Fitting a minibinder to a helical face of a dithiol-disulfide isomerase

A surface rich in glycine, alanine and valine gives a binder few long side chains to grip and few charges to pair with. That was the problem posed by this site on the dithiol-disulfide isomerase of Haemophilus sputorum, a mostly helical patch with aromatic and polar groups scattered around it.

The target sequence: MSKTETLFSNHWNVRVSDPGEEGNVNHFFETVYLTLEVKVENGQATYEFVRKVEDDIKVQQQFTVLDELFEFLGQYLSPVALGHVGVKIGQLNLA

The starting minibinder, 93 residues long: SKLERFAEKFKAEKKAFGLVGPEAERPAEILKDVAEVIMENPGFSMDELVKEVEKILKKKYGVKFSKRNLKFIIKMVKIFLKKVEEEEEEEEQ

The two are predicted to dock like this:
């Protein structure tokens, strides 16, 4: 039996500047998405991190070892967000 | 107060990372409780903090987290509390 749960999901707009003609700068927005999901199957958890810009997957990586996951997430998440993820993982338990 | 400054900075940080709404309420409560344990017990070792947090989680929320997970959570809250303290010191200068 398997179950998937979202541990963290957020998105935000990033302003992208592009050179325009005659010294003008063109601006537009792209949406960045971060998601962290967990799949629990037979008491084993697999975590999947995905970072997208619009529909383009820029990072997609899976983990089964929490220490590796936490170290990796430190590149993208603040201590508060990491703490939130830690609590969500605890709530899964797997305890 | 120190707890009030923590709560203010914590709320702002959660909003910045989209940690809002019903599914974020329990994690936010737990993280606030962990911060309070740390602030009230500055001399505690990690093992002592884990035991104290375990008591609160069981009593208040009826849950049990693994030691590894609790250590990670406490570590993250400690880092955030240090950041808040450093910002306060800069403002005083």
């Amino acid at each position: 039996m398997s179950k998937t749960e979202t541990l963290f999901s957020n998105h935000w707009n990033v302003r992208v500047s592009d050179p325009g003609e005659e010294g003008n700068v063109n601006h537009f927005f792209e949406t960045v998405y971060l998601t962290l999901e967990v799949k629990v199957e037979n008491g084993q958890a697999t975590y999947e991190f995905v970072r997208k810009v619009e529909d383009d997957i820029k990072v997609q990586q899976q983990f089964t070892v929490l220490d590796e996951l936490f170290e990796f997430l430190g590149q993208y998440l603040s201590p508060v967000a990491l703490g939130h993820v830690g609590v969500k993982i605890g709530q899964l338990n797997l305890a | 107060s120190k707890l009030e400054r923590f709560a203010e900075k914590f709320k702002a940080e959660k909003k910045a990372f989209g940690l809002v709404g019903p599914e974020a309420e329990r994690p936010a409560e737990i993280l606030k409780d962990v911060a309070e344990v740390i602030m009230e017990n500055p001399g505690f070792s990690m093992d002592e903090l884990v035991k104290e947090v375990e008591k609160i989680l069981k009593k208040k929320y009826g849950v049990k987290f693994s030691k590894r997970n609790l250590k990670f959570i406490i570590k993250m809250v400690k880092i955030f509390l240090k950041k808040v303290e450093e910002e306060e010191e800069e403002e005083e200068q």

All structures and effects here came from computing and comparing predicted interfaces, and none was measured. Each variant was made from the best design so far, called the reference, and judged against it.

The first variant was F17Y/I73F. In binder helix 1, F17 lay against target F8, S78 and A81, while I73 in helix 4 covered target G86 and V87. The pair ranked far lower than the starting design, and the model could not place it reliably. A ring may have been too bulky over the glycine, or the new hydroxyl poorly accommodated, but the two effects could not be separated.

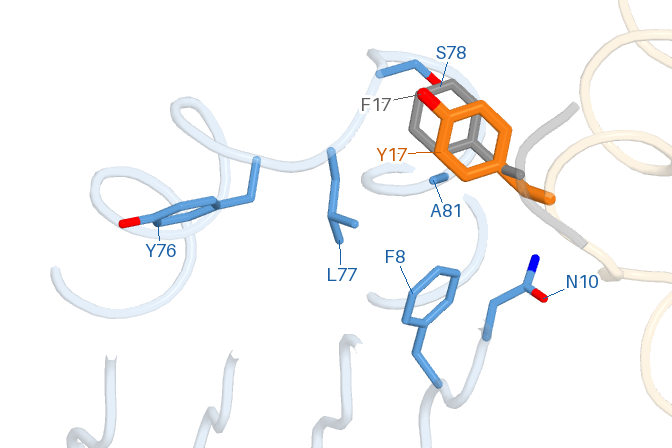
F17Y near target F8, N10, S78 and A81, with the old side chain gray, the new one orange and target residues blue. Only one of the repeated predictions is pictured each time, with dashes for its possible hydrogen bonds; the text goes by what most predictions agree on, which may be fewer bonds.

M76A shortened a helix 4 side chain that touched target P79, L82 and G83. The predicted effect was positive, and this became the reference. Alanine kept only the contact with L82, but binder F72 now reached target V85, and binder K75 and I79 met target F70. Removing bulk probably let the helix settle closer, outweighing a lost salt bridge between binder R68 and target D67.

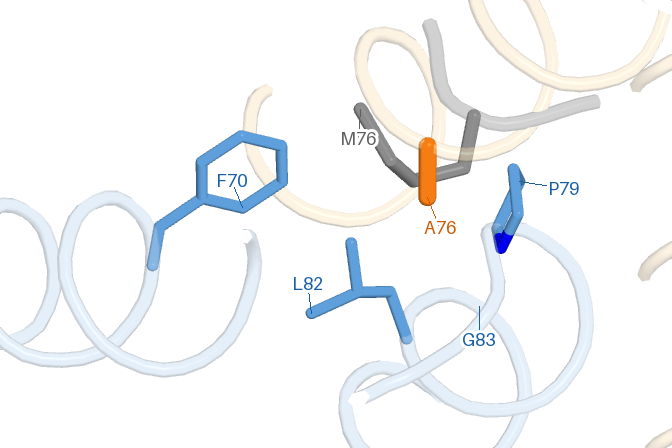
M76A beside target F70, P79, L82 and G83.

In helix 2, A24T replaced an alanine that only grazed target H84. The ranking hardly moved, and the change was not kept. Threonine rested against H84, but elsewhere one hydrogen bond formed and another disappeared, suggesting an even trade.

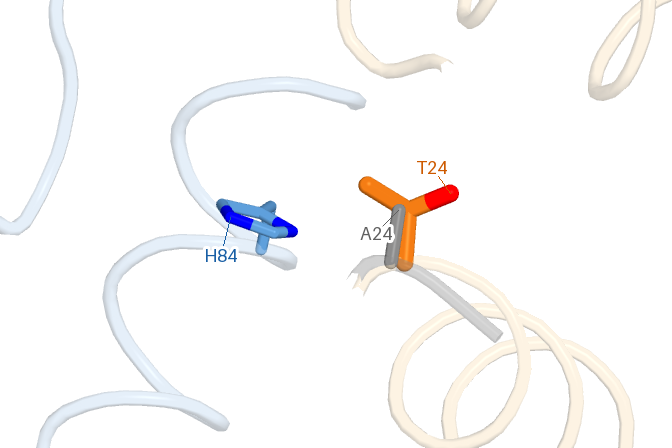
A24T next to target H84.

F17W/I79K changed both the helix 1 ring lying on target F8, S78 and A81 and the helix 4 isoleucine on target F70 and P79. This variant was predicted to bind more tightly and became the reference, with M76A retained. Tryptophan preserved the old contacts, including a backbone hydrogen bond to target N10, while reaching L77 and hydrogen bonding to S78. Lysine touched the same residues as isoleucine had. The larger ring looked the likelier cause, though this pair alone could not establish that.

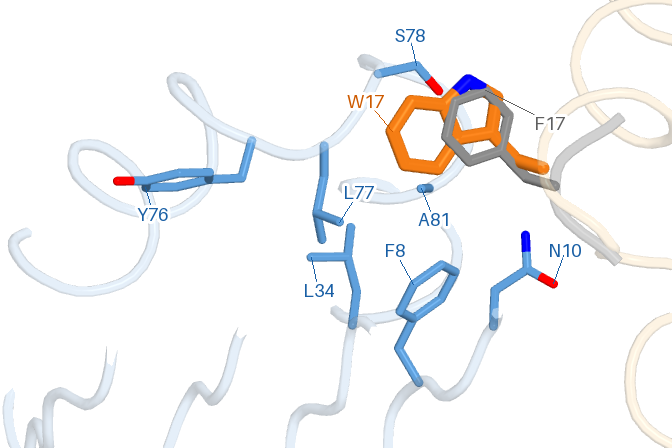
F17W among target F8, N10, L77, S78 and A81.

K14Y put a ring in helix 1 where lysine had just brushed target V80. By the model, it was less likely to bind. Tyrosine lay against target V80 and H84 and hydrogen bonded to the histidine, but binder L19 lost its hold on target V80 and A81. The new ring seems to have displaced a useful neighbor.

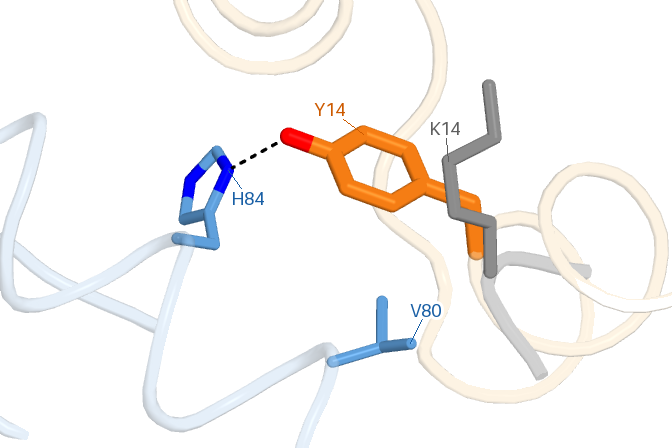
K14Y with target V80 and H84.

The binder's loop residue F65 covered target V87, G90 and Q91, and F65D exchanged it for a short acid. The variant ranked lower. Aspartate only skimmed the surface, and binder K75 and K79 came away from target F70. A carboxylate, which prefers water, was presumably a poor cover for this largely nonpolar patch.

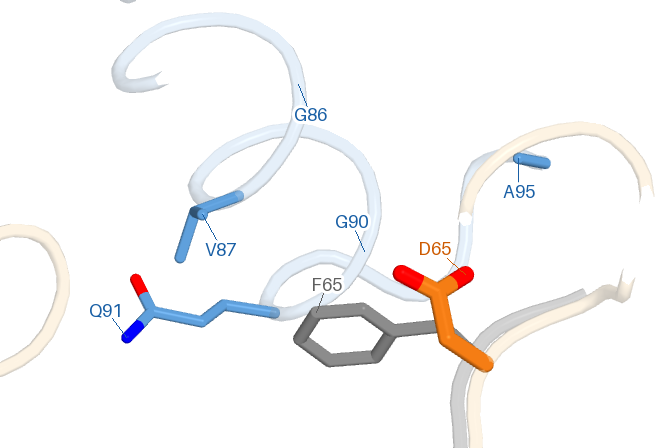
F65D near target V87, G90, Q91 and A95.

F72W enlarged the helix 4 ring that sat among target L66, L69, F70, L82, V85 and G86. Predicted binding was about the same, so phenylalanine stayed. Tryptophan additionally reached target L73 and I89 and hydrogen bonded to the backbone of L82, while binder K79 lost target F70. The pocket apparently had room, but the contacts do not explain why filling it brought no gain.

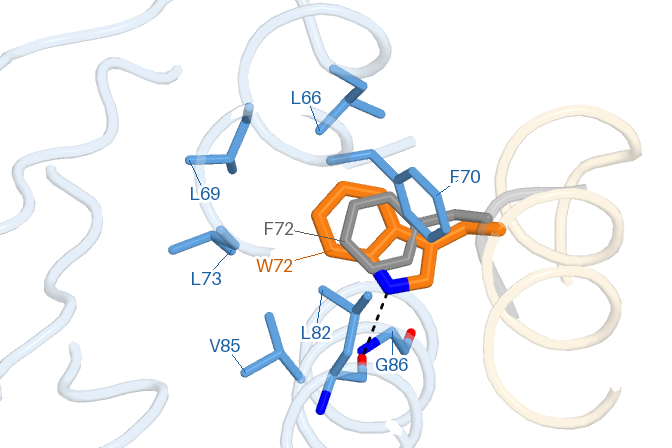
F72W surrounded by target L66, L69, F70, L73, L82 and V85.

K14Y/K71R combined the tyrosine near target V80 with a change at a helix 4 lysine that had no lasting target contact. The predicted effect was negative. Arginine found no partner either, and tyrosine again engaged target H84 as binder L19 lost V80 and A81. This echoed K14Y alone, making the tyrosine the probable cause.

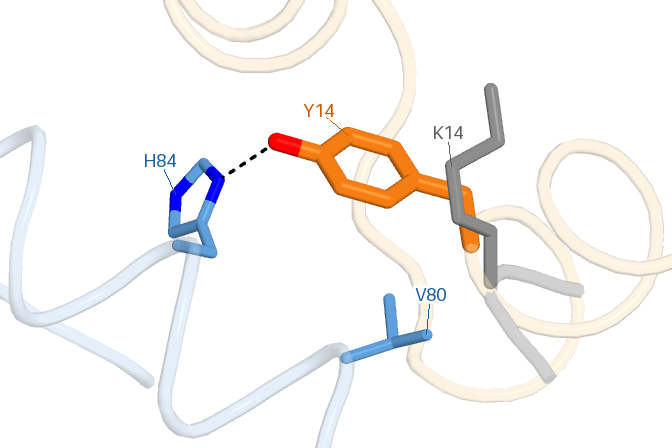
K14Y, from K14Y/K71R, beside target V80 and H84.

F10M/A76M placed methionine at two positions, the helix 1 phenylalanine on target V80 and the helix 4 alanine on target L82. It was predicted to bind much more weakly. Binder M10 still touched V80, and M76 regained target P79 and G83, but binder F72 lost target L66. Renewed crowding at position 76 would fit the earlier alanine result, although the loss of the ring at position 10 may also have mattered.

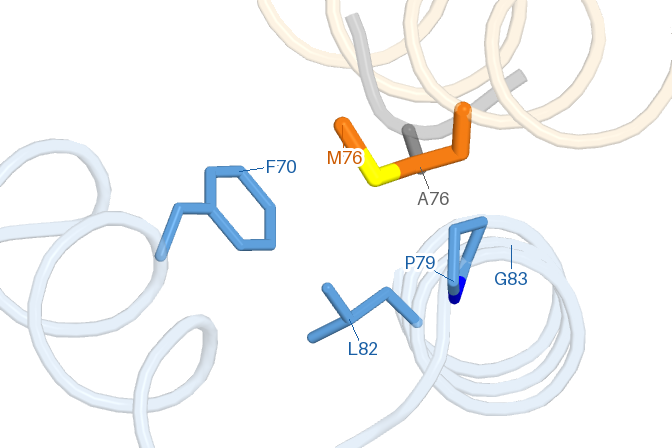
A76M facing target F70, P79, L82 and G83.

In R26L/F80H, the helix 2 arginine had been at the fringe of target Q91, and the helix 4 phenylalanine had rested on target V80. The variant ranked far lower, with no dependable bound arrangement. A more polar ring may have suited the valine poorly, but neither change was tested alone.

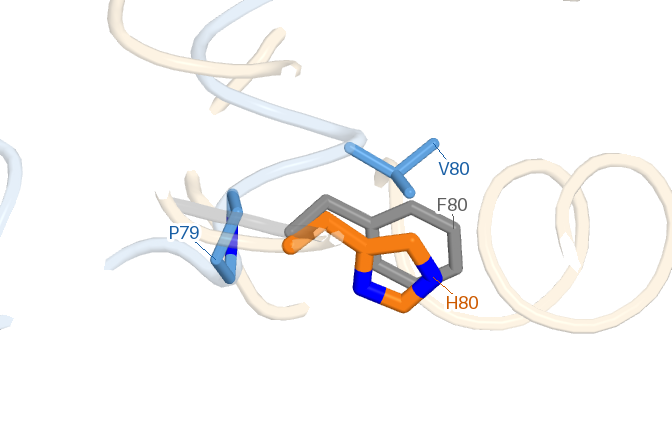
F80H near target P79 and V80, with the variant overlaid on the reference pose.

L19F/E23N altered a loop leucine nestled against target F8, V80, A81 and H84, along with a helix 2 glutamate that scarcely reached target H84 and K88. The model judged it less likely to bind. Phenylalanine kept the leucine's partners except V80, and asparagine made no persistent contact. The flat ring may have fitted less well than branched leucine, and removing a charge near K88 could have added to the cost.

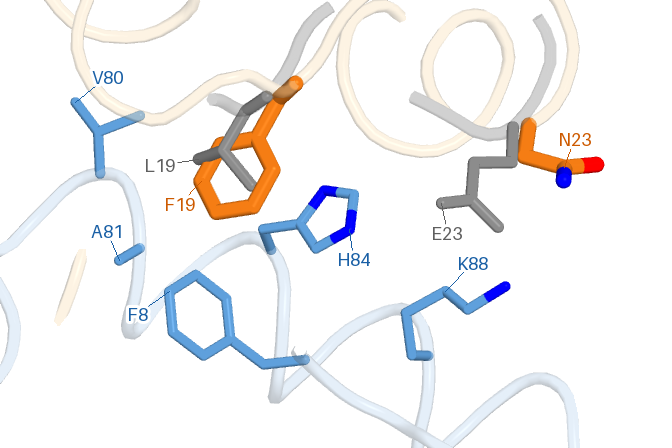
L19F and E23N with target F8, V80, A81, H84 and K88.

E13R/K79F reversed the charge of a helix 1 glutamate that hydrogen bonded to target S78 and touched V80, and replaced the lysine lying on target F70 and P79. The predicted effect was strongly negative. The binder shifted, neither new side chain held a contact, and binder F72 slipped off target L82 and G86. Either larger residue could have upset the fit.

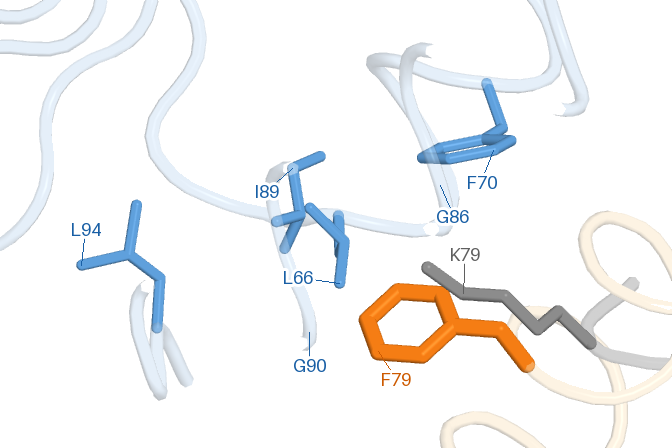
K79F with target L66, F70, G86 and I89, the old binder overlaid on the new pose.

K79I restored the original isoleucine in place of that same helix 4 lysine on target F70 and P79. It ranked about level with the reference, which kept its lysine. The contacts were unchanged, probably because the carbon stem of lysine could serve as isoleucine did. This also pointed to F17W as the source of the earlier gain from F17W/I79K.

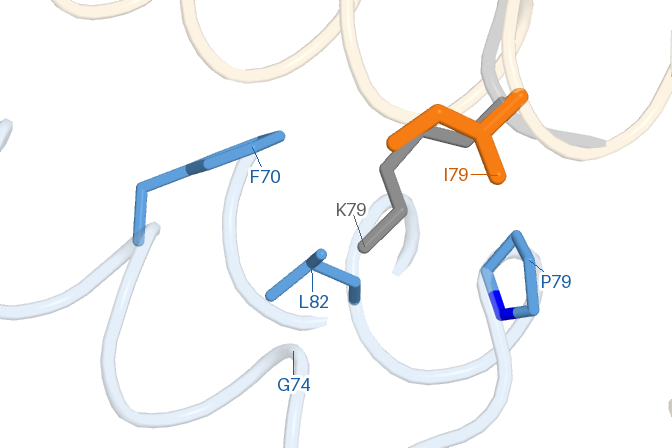
K79I beside target F70, G74, P79 and L82.

I30W introduced tryptophan where a helix 2 isoleucine met target V87. By the model, this variant was far less likely to bind, and its position on the target was uncertain. No contacts were available to explain the drop, but the space between the helices plausibly could not hold so large a ring.

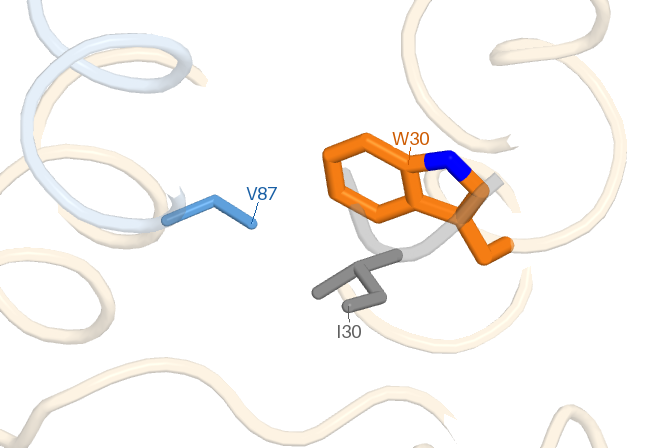
I30W near target V87, with the variant superimposed on the reference pose.

A turn earlier in that helix, P27E replaced a proline that touched target H84 and V87. The predicted effect was neutral, and proline was retained. Glutamate kept both contacts and added a hydrogen bond to H84 and a salt bridge to target K88. Meanwhile binder E13 and W17 lost their hydrogen bonds to target S78, which may have cancelled the benefit.

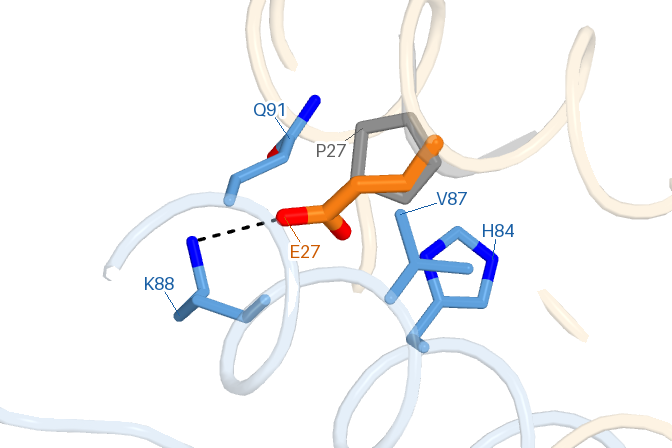
P27E with target H84, V87, K88 and Q91.

L19K/F72Q made two nonpolar residues polar: the loop leucine by target F8 and A81, and the helix 4 ring in the pocket around target F70 and L82. Predicted binding was much weaker, and no convincing complex emerged. Burying a charge and an amide against such greasy surfaces would be costly, though the share of each was unknown.

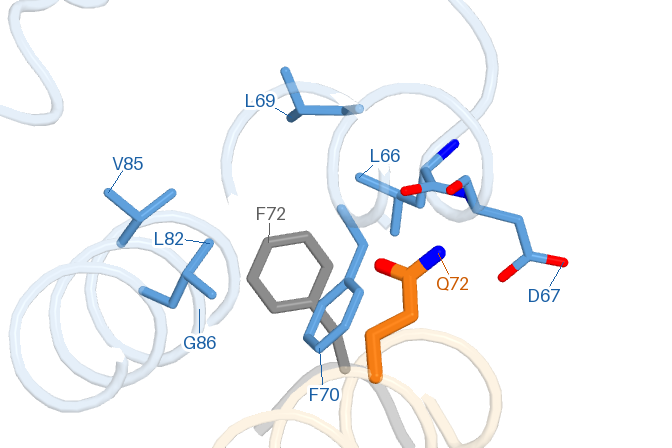
F72Q among target L66, L69, F70, L82 and V85, with the variant placed on the reference pose.

W17H shrank the helix 1 ring that spanned target F8, L77, S78 and A81. It ranked lower. Histidine kept the backbone hydrogen bond to target N10 but lay only against S78, and binder E13 lost its grip on that serine too. Together with the phenylalanine comparison, this suggested that the site rewarded the broad surface of tryptophan.

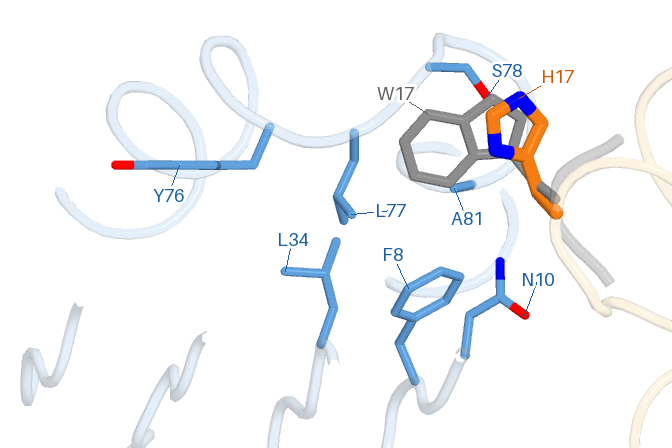
W17H near target F8, N10, L77, S78 and A81.

F65N/K75Y took the loop ring off target V87, G90 and Q91 and added a ring in helix 4, where lysine touched target F70. The predicted effect was negative. Asparagine made only glancing contacts, tyrosine held none, and binder F72 lost target L82 and G86. The resemblance to F65D suggested that even an uncharged polar residue was a poor substitute, though K75Y may have contributed.

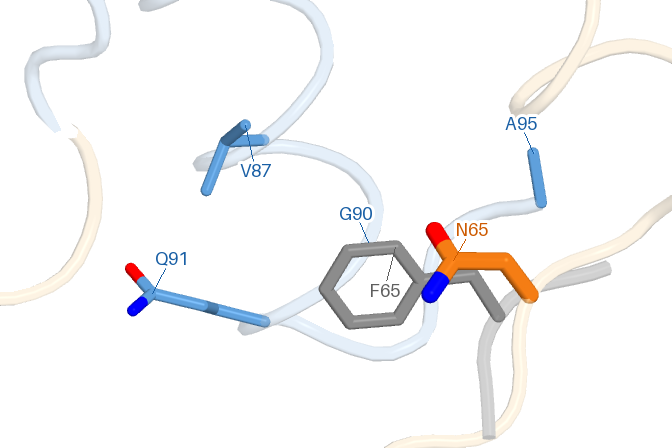
F65N beside target V87, G90, Q91 and A95.

E13L swapped the helix 1 glutamate on target S78 and V80 for a nonpolar residue of similar size. It was predicted to bind more weakly. Leucine still touched V80 but could not hydrogen bond to S78, and binder F80 also parted from target V80. The serine hydroxyl apparently called for a polar partner.

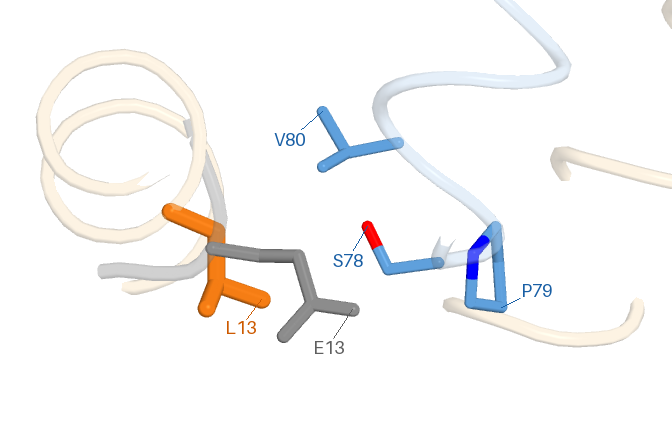
E13L with target S78, P79 and V80.

The best design overall was F17W/M76A/I79K, which ranked far higher than the start and had a confidently predicted interface.

Its sequence: SKLERFAEKFKAEKKAWGLVGPEAERPAEILKDVAEVIMENPGFSMDELVKEVEKILKKKYGVKFSKRNLKFIIKAVKKFLKKVEEEEEEEEQ

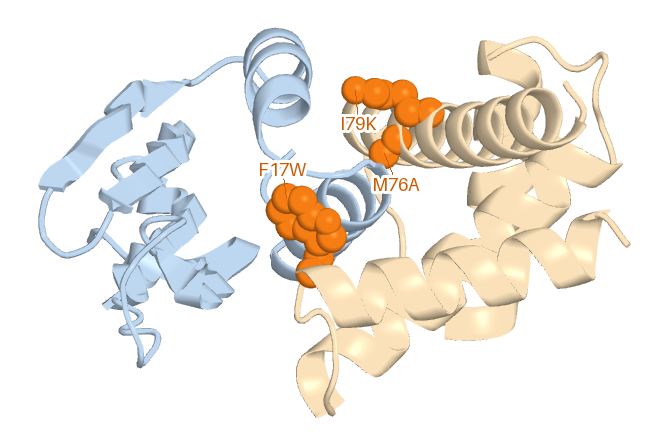
The final complex, with the target pale blue, the binder pale orange and the side chains that differ from the start as orange spheres.

The predictions favored a binder that lay close along the target helix from P79 to Q91, with large side chains where there was room for them. On the binder, that meant a small alanine at 76, tryptophan at 17 against target F8 and S78, phenylalanine at 65 over target V87 and G90, and phenylalanine or tryptophan at 72 in the nonpolar pocket. Leucine at 19 and isoleucine at 30 were worth keeping, as was glutamate at 13 for its hydrogen bond to target S78. Position 79 accepted lysine or isoleucine equally.

The predictions argued against a bulky ring at binder position 30, tyrosine at 14 beside L19, and smaller polar replacements for the aromatic anchors. Extra contacts with target H84 and K88 brought no predicted gain, so a new interaction had to be weighed against whatever it loosened elsewhere.